Changing an antibody Fv against bacterial thioredoxin

Our target was bacterial thioredoxin: MASQDVLILDAKTFDLEITKKGGGPLLVDFWAEWCGPCRIMGPIVDKVAARFKGTARVGKVDVDENQALAARYAVVSIPTLLLFKDGQVVEHLVGTTTEENLVRLIEQHNS

We started from this Fv, with heavy (H:) and light (L:) residues numbered sequentially along each chain and target residues left unprefixed: VH: QVQLQQSGGGLVQPGGSMKIFCAASGFIFYMTELDWVRQSPEKGLEWVAEIIKFVDDYETYYAESVKGRFTITRDDSKSRMSLQMNSLRAEDTGIYYCSGILISGIYWGQGTTVTVSS VL: DIQLTQTPLSLPVSLGDQASISCRSSQSLVDDEGNNLLHWYLQKPGQSPKLLIYKASKRFSGVPDRFSGSGSGTDFTLKISSVEAEDLGVYFCSQTLTGTTFGGGTKLEIK

The two are predicted to dock like this:
């Protein structure tokens, strides 16, 4: 489903990624299989992951399997995308968005 | 528990205006996206409008049949979404629902009846 | 726009009967990943619609196993293996491939 450039995150692997030094921004897509609009974001997230390979990271969190992780970041509706930099949320988007918007947001924090 | 409580509605003449409301409880409202969907005997269920959060702003989207006449807004301090309906037509008559896709499932308000009749 | 046509408009049954409801789409609802983005809702009298089946055949959490969905592409079927009183109401199909649209509904009622 997700490309090999997209990290499949659970609580353990998310904690590893968020504490990793020098990894660049981390974009996280919170989703569920029963969520129709979440399907729109899948291909977009894949393209973003490929574009920023080596300079930013992209991951997905299935909220059905990771309810505590979603709660930690106050994710209430899906799809929701959170951009992390240095372990902190620096951008959040609720609902669908475009590849162009995501590229712009990541580039703003890629320094 | 998640609740979407609707209010407003009633009878209005063609060309008139009305505002309906959807108040949320049991979840963190400012982290949500909500829609309006209406139901009529003639057309069944029809998506009307949505308001989504993009960074620090909201973006709004409307069905072509209501664009220019309806305005969706939200007030995070009151955990409330509103739909302002202007230049109402007979075909706008129906039951209006607010709806959202939350991590715990898909939720709908109880519905608000809007009747546009002379 | 994608148009969804449901048949029948009304389906009278006796309790314990099998019920079958059809939804036909004006175009294929298969996405790039092979998912059928067709969903089924039940609206019980005096209530708002509730999700039953997503992606054509998958039961949402808490939905009894007497409900099943099948079909692909343009033709989809919801079946109830043994109708119970709480199953009465109006059934809607919905698509999320491009925007969101709904079928006209099928009323399941006791004859």
């Amino acid at each position: 489903m997700a490309s090999q450039d997209v990290l499949i995150l659970d609580a353990k692997t998310f904690d590893l990624e968020i504490t990793k030094k020098g990894g660049g921004p981390l974009l996280v897509d919170f989703w569920a299989e029963w969520c129709g609009p979440c399907r729109i974001m899948g291909p977009i997230v894949d393209k973003v992951a490929a574009r920023f390979k080596g300079t930013a990271r992209v991951g997905k969190v299935d909220v059905d399997e990771n309810q505590a992780l979603a709660a930690r970041y106050a994710v209430v509706s899906i799809p929701t995308l959170l951009l992390f930099k240095d372990g902190q949320v620096v951008e959040h988007l609720v609902g669908t968005t475009t590849e162009e918007n995501l590229v712009r947001l990541i580039e703003q924090h890629n320094s | 528990q998640v609740q979407l409580q609707q209010s407003g509605g009633g009878l209005v003449q063609p060309g008139g205006s009305m505002k309906i409301f959807c108040a949320a409880s049991g979840f963190i409202f400012y982290m949500t996206e909500l829609d309006w969907v209406r139901q009529s005997p003639e057309k069944g269920l029809e998506w009307v409008a949505e308001i989504i959060k993009f960074v620090d702003d909201y973006e709004t989207y409307y069905a072509e049949s209501v664009k220019g006449r309806f305005t969706i807004t939200r007030d995070d301090s009151k955990s409330r979404m509103s739909l302002q309906m202007n230049s109402l037509r007979a075909e706008d008559t129906g039951i209006y629902y607010c709806s959202g896709i939350l991590i715990s499932g898909i939720y709908w308000g109880q519905g608000t009846t809007v009747t546009v009749s002379s | 726009d994608i148009q969804l046509t449901q048949t029948p408009l009304s389906l009278p049954v006796s309790l314990g009967d099998q019920a079958s409801i059809s939804c036909r789409s004006s175009q294929s609802l298969v996405d790039d990943e092979g998912n059928n983005l067709l969903h089924w809702y039940l609206q019980k009298p005096g209530q708002s619609p509730k999700l039953l089946i997503y992606k054509a055949s998958k039961r949402f959490s808490g939905v009894p196993d007497r409900f099943s969905g099948s079909g692909s592409g343009t033709d989809f079927t919801l079946k109830i293996s043994s109708v119970e009183a709480e199953d009465l109401g109006v059934y809607f199909c919905s698509q999320t491939l491009t925007g969101t649209t709904f079928g006209g509904g099928t009323k399941l009622e006791i004859k």

Every structure and every change in binding came from computation, and none was measured.

Design 1. We began with H:E33Y + H:G105Y. The backbone of H:E33, in CDR-H1, hydrogen-bonded to S77, while H:G105, in CDR-H3, only grazed W34. The pair was predicted to underperform the parent, the best design so far. No reliable pose emerged. Two bulky rings may have crowded the interface, but we could not blame either alone, and neither was kept.

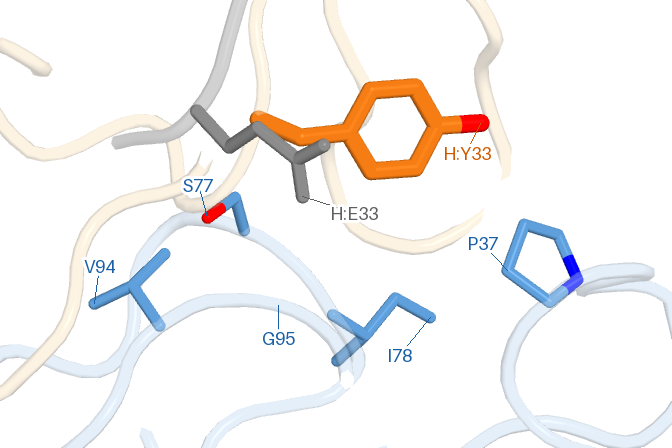
H:E33Y laid onto the parent's pose near S77, I78 and G95, with the old side chain gray, the new one orange and target residues blue. Dashes in these pictures mark polar contacts in a single prediction; the description keeps to bonds found in a majority of the models.

Design 2. Next came L:T96D, in CDR-L3, where the threonine rested against G36. Predicted affinity increased relative to the parent. The aspartate's backbone hydrogen-bonded to R39, although L:D31 lost its salt bridge to that arginine. A negative charge beside this positive helix residue plausibly helped, and the design became the parent.

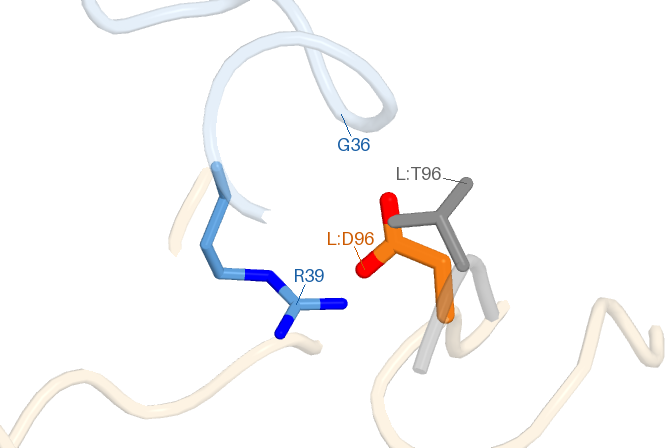
L:T96D with target residues G36 and R39.

Design 3. H:E33D shortened a glutamate that, in the new parent, lay against G95. Here, modelled binding stayed about where it was. The aspartate still reached G95, while L:K55 stopped packing on the target's E33. The extra length seemed to matter little, and the parent stood.

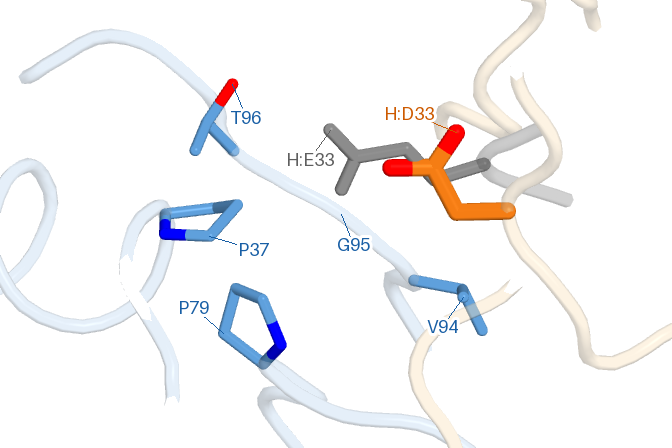
H:E33D with target residues P37, V94 and G95.

Design 4. H:I101W changed a CDR-H3 residue that packed on W34, C35, P37 and I78 and shared a backbone hydrogen bond with I78. What it produced was essentially unaltered predicted binding. Tryptophan preserved everything except the packing on I78. Nearby, H:E33 picked up P37 and H:L102 let go of V76. This hydrophobic patch apparently accepted a larger group without rewarding it, so isoleucine stayed.

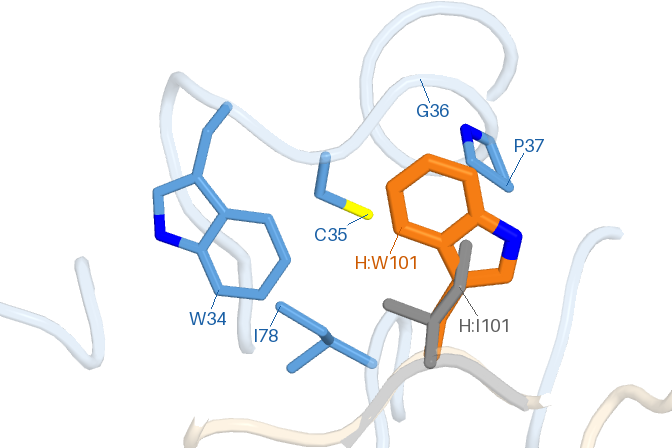
H:I101W with target residues W34, C35, P37 and I78.

Design 5. In H:K53T + L:L37M, the CDR-H2 lysine had just brushed V94, and the CDR-L1 leucine had packed on R39. The variant was expected to bind far less strongly than the parent and was dropped. Its pose was too uncertain to interpret. Branching at H:53 might have strained the loop, or methionine might have supported R39 less well, but the pair could not separate these possibilities.

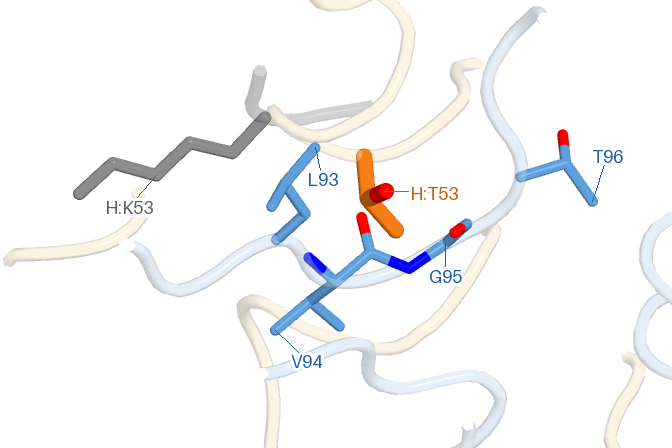
H:K53T laid onto the parent's pose near V94, G95 and T96.

Design 6. H:E33L + L:K55R altered the glutamate beside G95 and a CDR-L2 lysine that packed on the target's E33 and formed a salt bridge with it. The combination was roughly neutral for predicted binding. Leucine found no lasting contact, arginine retained the packing without the bridge, and H:F27 left V76. Neither original side chain looked indispensable, unless the two changes offset each other. We kept the parent.

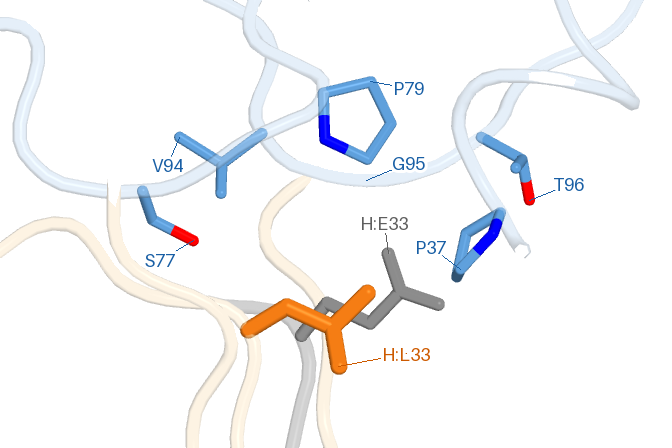
H:E33L with target residues P37, S77 and G95.

Design 7. We then came to H:I52L + H:L102M. H:I52, in CDR-H2, sat against G95, and H:L102, in CDR-H3, lay on V76 and S77. In the prediction, this set fell far short of the parent, and it was discarded. With no dependable pose, there were no contacts to explain why. Both changes preserved hydrophobic character, so side-chain shape may have mattered at one or both sites.

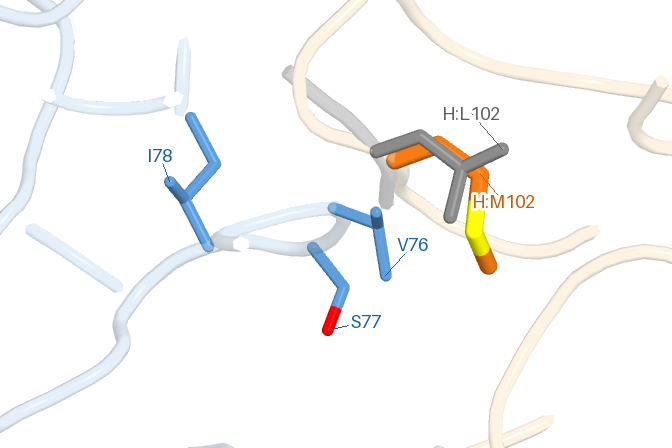
H:L102M with target residues V76, S77 and I78.

Design 8. H:I52T + H:I103L revisited the G95 contact and also changed a CDR-H3 isoleucine that packed on V63, V75 and V76, with a backbone hydrogen bond to V76. Computed affinity dropped sharply, so the parent remained. Again the complex could not be placed with confidence. Leucine branches farther from the backbone and might have fitted that hydrophobic patch poorly, though the threonine could also have been responsible.

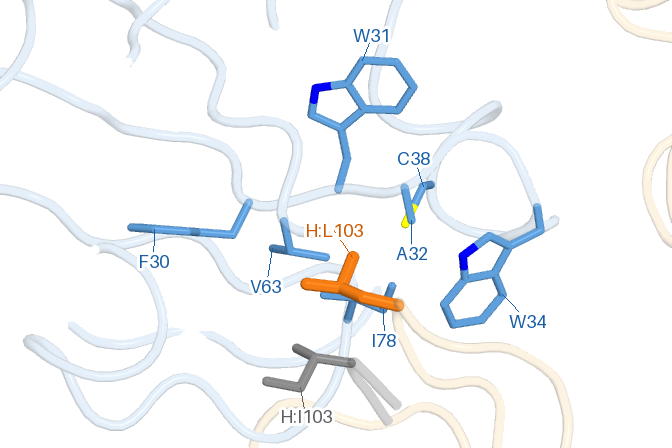
H:I103L laid onto the parent's pose near W31, W34, V63 and I78.

Design 9. H:I52R changed the isoleucine against G95 by itself. This time, predicted binding stayed about level. Arginine packed on T96 and hydrogen-bonded to both its backbone and its side chain, gains perhaps offset by the cost of taking a charge out of water. It was not kept. Such tolerance cast some suspicion on the CDR-H3 changes in designs 7 and 8, without settling the matter.

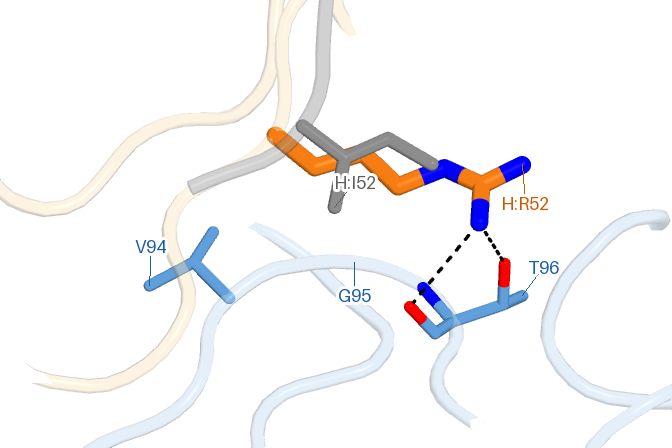
H:I52R with target residues V94, G95 and T96.

Design 10. L:E33T replaced a CDR-L1 glutamate that touched M1, at the target's amino terminus. It yielded much the same modelled binding. Threonine made no persistent contact, suggesting that this contact with a probably mobile chain end was worth little. The parent was unchanged.

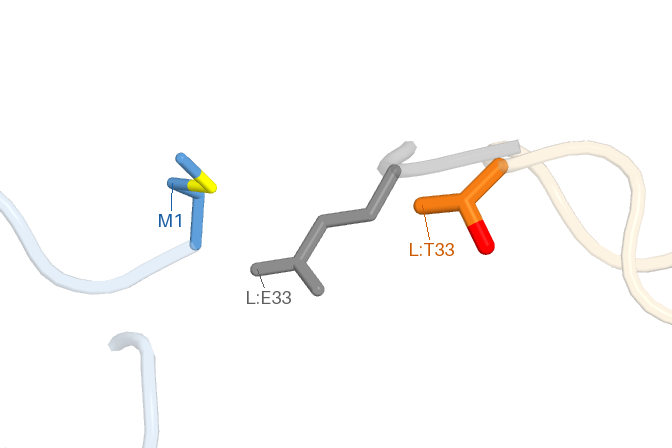
L:E33T with target residue M1.

Design 11. With H:T32Q + H:F54Y, we changed a CDR-H1 threonine that grazed V94 and a CDR-H2 phenylalanine that packed on L93, T97, N101 and L105. The variant was predicted to bind about as strongly as the parent. The pose shifted, putting glutamine on I78 and P79 and tyrosine on T96. H:Y30 took over V76 from H:F27, and H:K53 gained a backbone hydrogen bond with T96, but H:I101 lost its hold on I78. The exchanges seemed to balance, and neither change went forward.

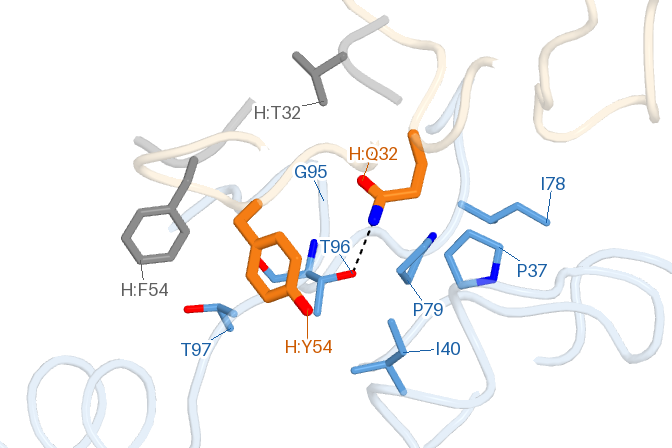
H:T32Q + H:F54Y, with the old binder laid onto the new pose, near I78, P79, T96 and T97.

Design 12. H:F54N + H:I103V took the same phenylalanine off L93, T97, N101 and L105, and trimmed the isoleucine on V63, V75 and V76. Together they were a predicted gain for binding, giving us a new parent. The pose moved. Asparagine scarcely reached T96 and T97, while valine packed on V63, V76 and I78 and retained the backbone bond to V76. H:Y30 replaced H:F27 on V76 and bonded through its backbone to S77. H:T32 hydrogen-bonded to the backbone of I78, as H:I101 lost its own bond there and its contact with C35. A smaller branched residue may have let the loops settle better, but neither change was tested alone.

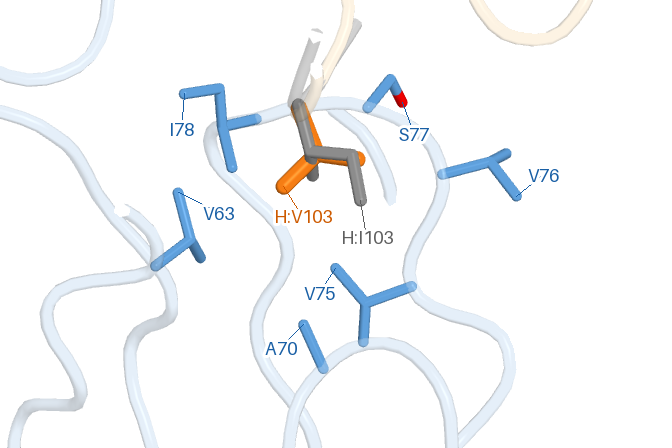
H:I103V with target residues V63, V75, V76 and I78.

Design 13. H:K53I replaced a lysine that now packed on V94 and shared a backbone hydrogen bond with T96. It underperformed the parent in the prediction and was set aside. Isoleucine only skimmed V94, and the T96 bond disappeared. H:F27 returned to V76, H:M31 reached H92 and H:I101 regained C35, but the new H:Y30 and H:T32 contacts were lost. Like threonine in design 5, isoleucine branches next to the backbone, which may have disfavored the loop shape needed here.

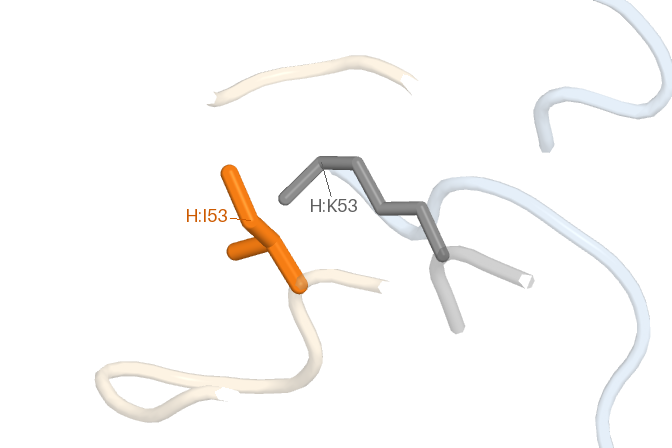
H:K53I, with the old binder laid onto the new pose and no target residue close enough to draw.

Design 14. H:F29L + H:N54F changed a CDR-H1 phenylalanine with no stable target contact and the asparagine at the edge of T96 and T97. Predicted affinity rose greatly, and this became the parent. The restored H:F54 packed along T96, T97 and T98, while H:L29 still made no steady contact. H:I52 reached P37, H:K53 moved from V94 to G95, H:I101 recovered C35, and H:L102 left S77. The ring probably covered the threonine loop better than asparagine had, suggesting that design 12 gained despite losing it. H:L29 may also have helped by reshaping its own loop.

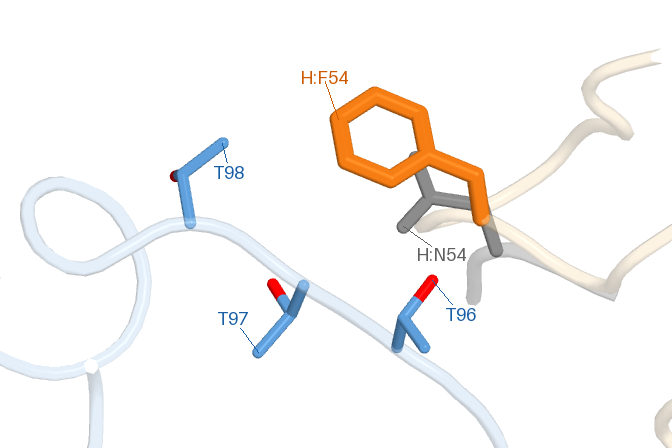
H:N54F with target residues T96, T97 and T98.

Design 15. In H:M31P + H:V55N, the CDR-H1 methionine had no regular target contact, while the CDR-H2 valine packed on T97 and shared a backbone hydrogen bond with T96. Modelled binding got worse, and the parent stood. Asparagine kept both interactions and added a hydrogen bond to T97, and proline brushed S77. H:T32 gained packing on S77, P79 and V94, but H:Y30 lost V76 and H:I101 lost C35. Proline may have distorted CDR-H1, or the new polar bond may not have repaid the loss of water.

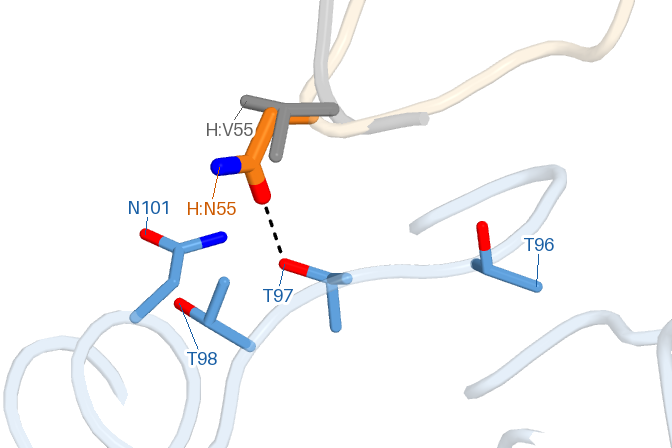
H:V55N with target residues T96, T97, T98 and N101.

Design 16. H:T32M + H:I106H replaced the threonine that packed on I78 and G95 and bonded to the I78 backbone, along with a CDR-H3 isoleucine lying on W34. The result was far weaker predicted binding, and neither change was kept. Methionine spread over S77, I78, P79, V94 and G95 but lacked the hydrogen bond, and histidine did not hold W34. H:K53 lost G95 and a hydrogen bond to T96, and H:F54 lost T97. Methionine may have wedged CDR-H2 away, although the missing W34 contact could also have been costly.

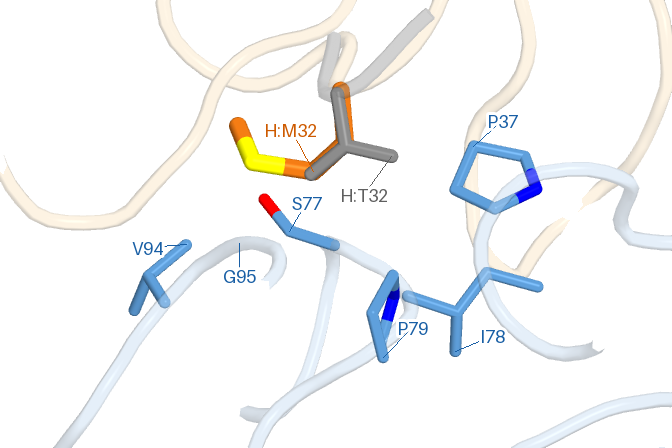
H:T32M with target residues S77, I78, P79, V94 and G95.

The best overall was design 14, carrying H:F29L + H:I103V + L:T96D. It had a confidently modelled interface and was predicted to bind far better than the start: VH: QVQLQQSGGGLVQPGGSMKIFCAASGFILYMTELDWVRQSPEKGLEWVAEIIKFVDDYETYYAESVKGRFTITRDDSKSRMSLQMNSLRAEDTGIYYCSGILVSGIYWGQGTTVTVSS VL: DIQLTQTPLSLPVSLGDQASISCRSSQSLVDDEGNNLLHWYLQKPGQSPKLLIYKASKRFSGVPDRFSGSGSGTDFTLKISSVEAEDLGVYFCSQDLTGTTFGGGTKLEIK

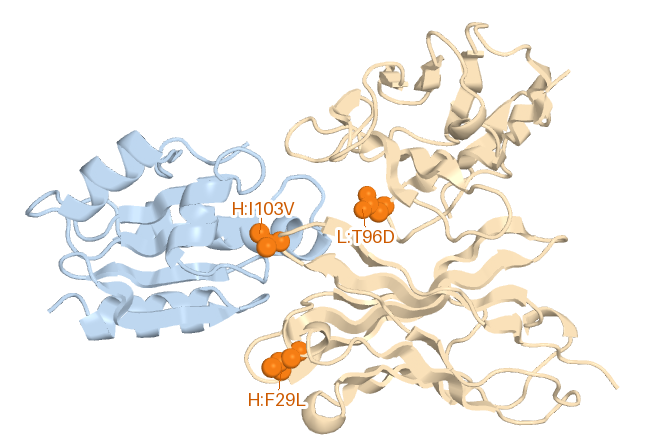
The final complex, with the target pale blue, the binder pale orange and side chains that differ from the start as orange spheres.

So what did this target want? The predictions favored hydrophobic cover for W34, supplied by H:I101, H:I106, L:Y54 and L:F60, and a compact branched residue, H:V103, against V63, V75, V76 and I78. They favored the aromatic H:F54 along T96 to T98, with H:K53 and H:V55 pairing with the T96 backbone. The small hydroxyl-bearing H:T32 bonded to I78, and H:Y30 covered V76. Complementary charges completed the interface, with L:D96 forming a salt bridge to R39 in the final model, and L:K55 and L:K58 pairing with the target's E33.

The predictions argued against branching next to the backbone at H:53. Less certainly, because the changes came in pairs, they disfavored methionine at H:32 or H:102, leucine at H:103, histidine at H:106 and proline at H:31. Extra bulk at H:101 and extra hydrogen bonds from H:52 brought no predicted benefit.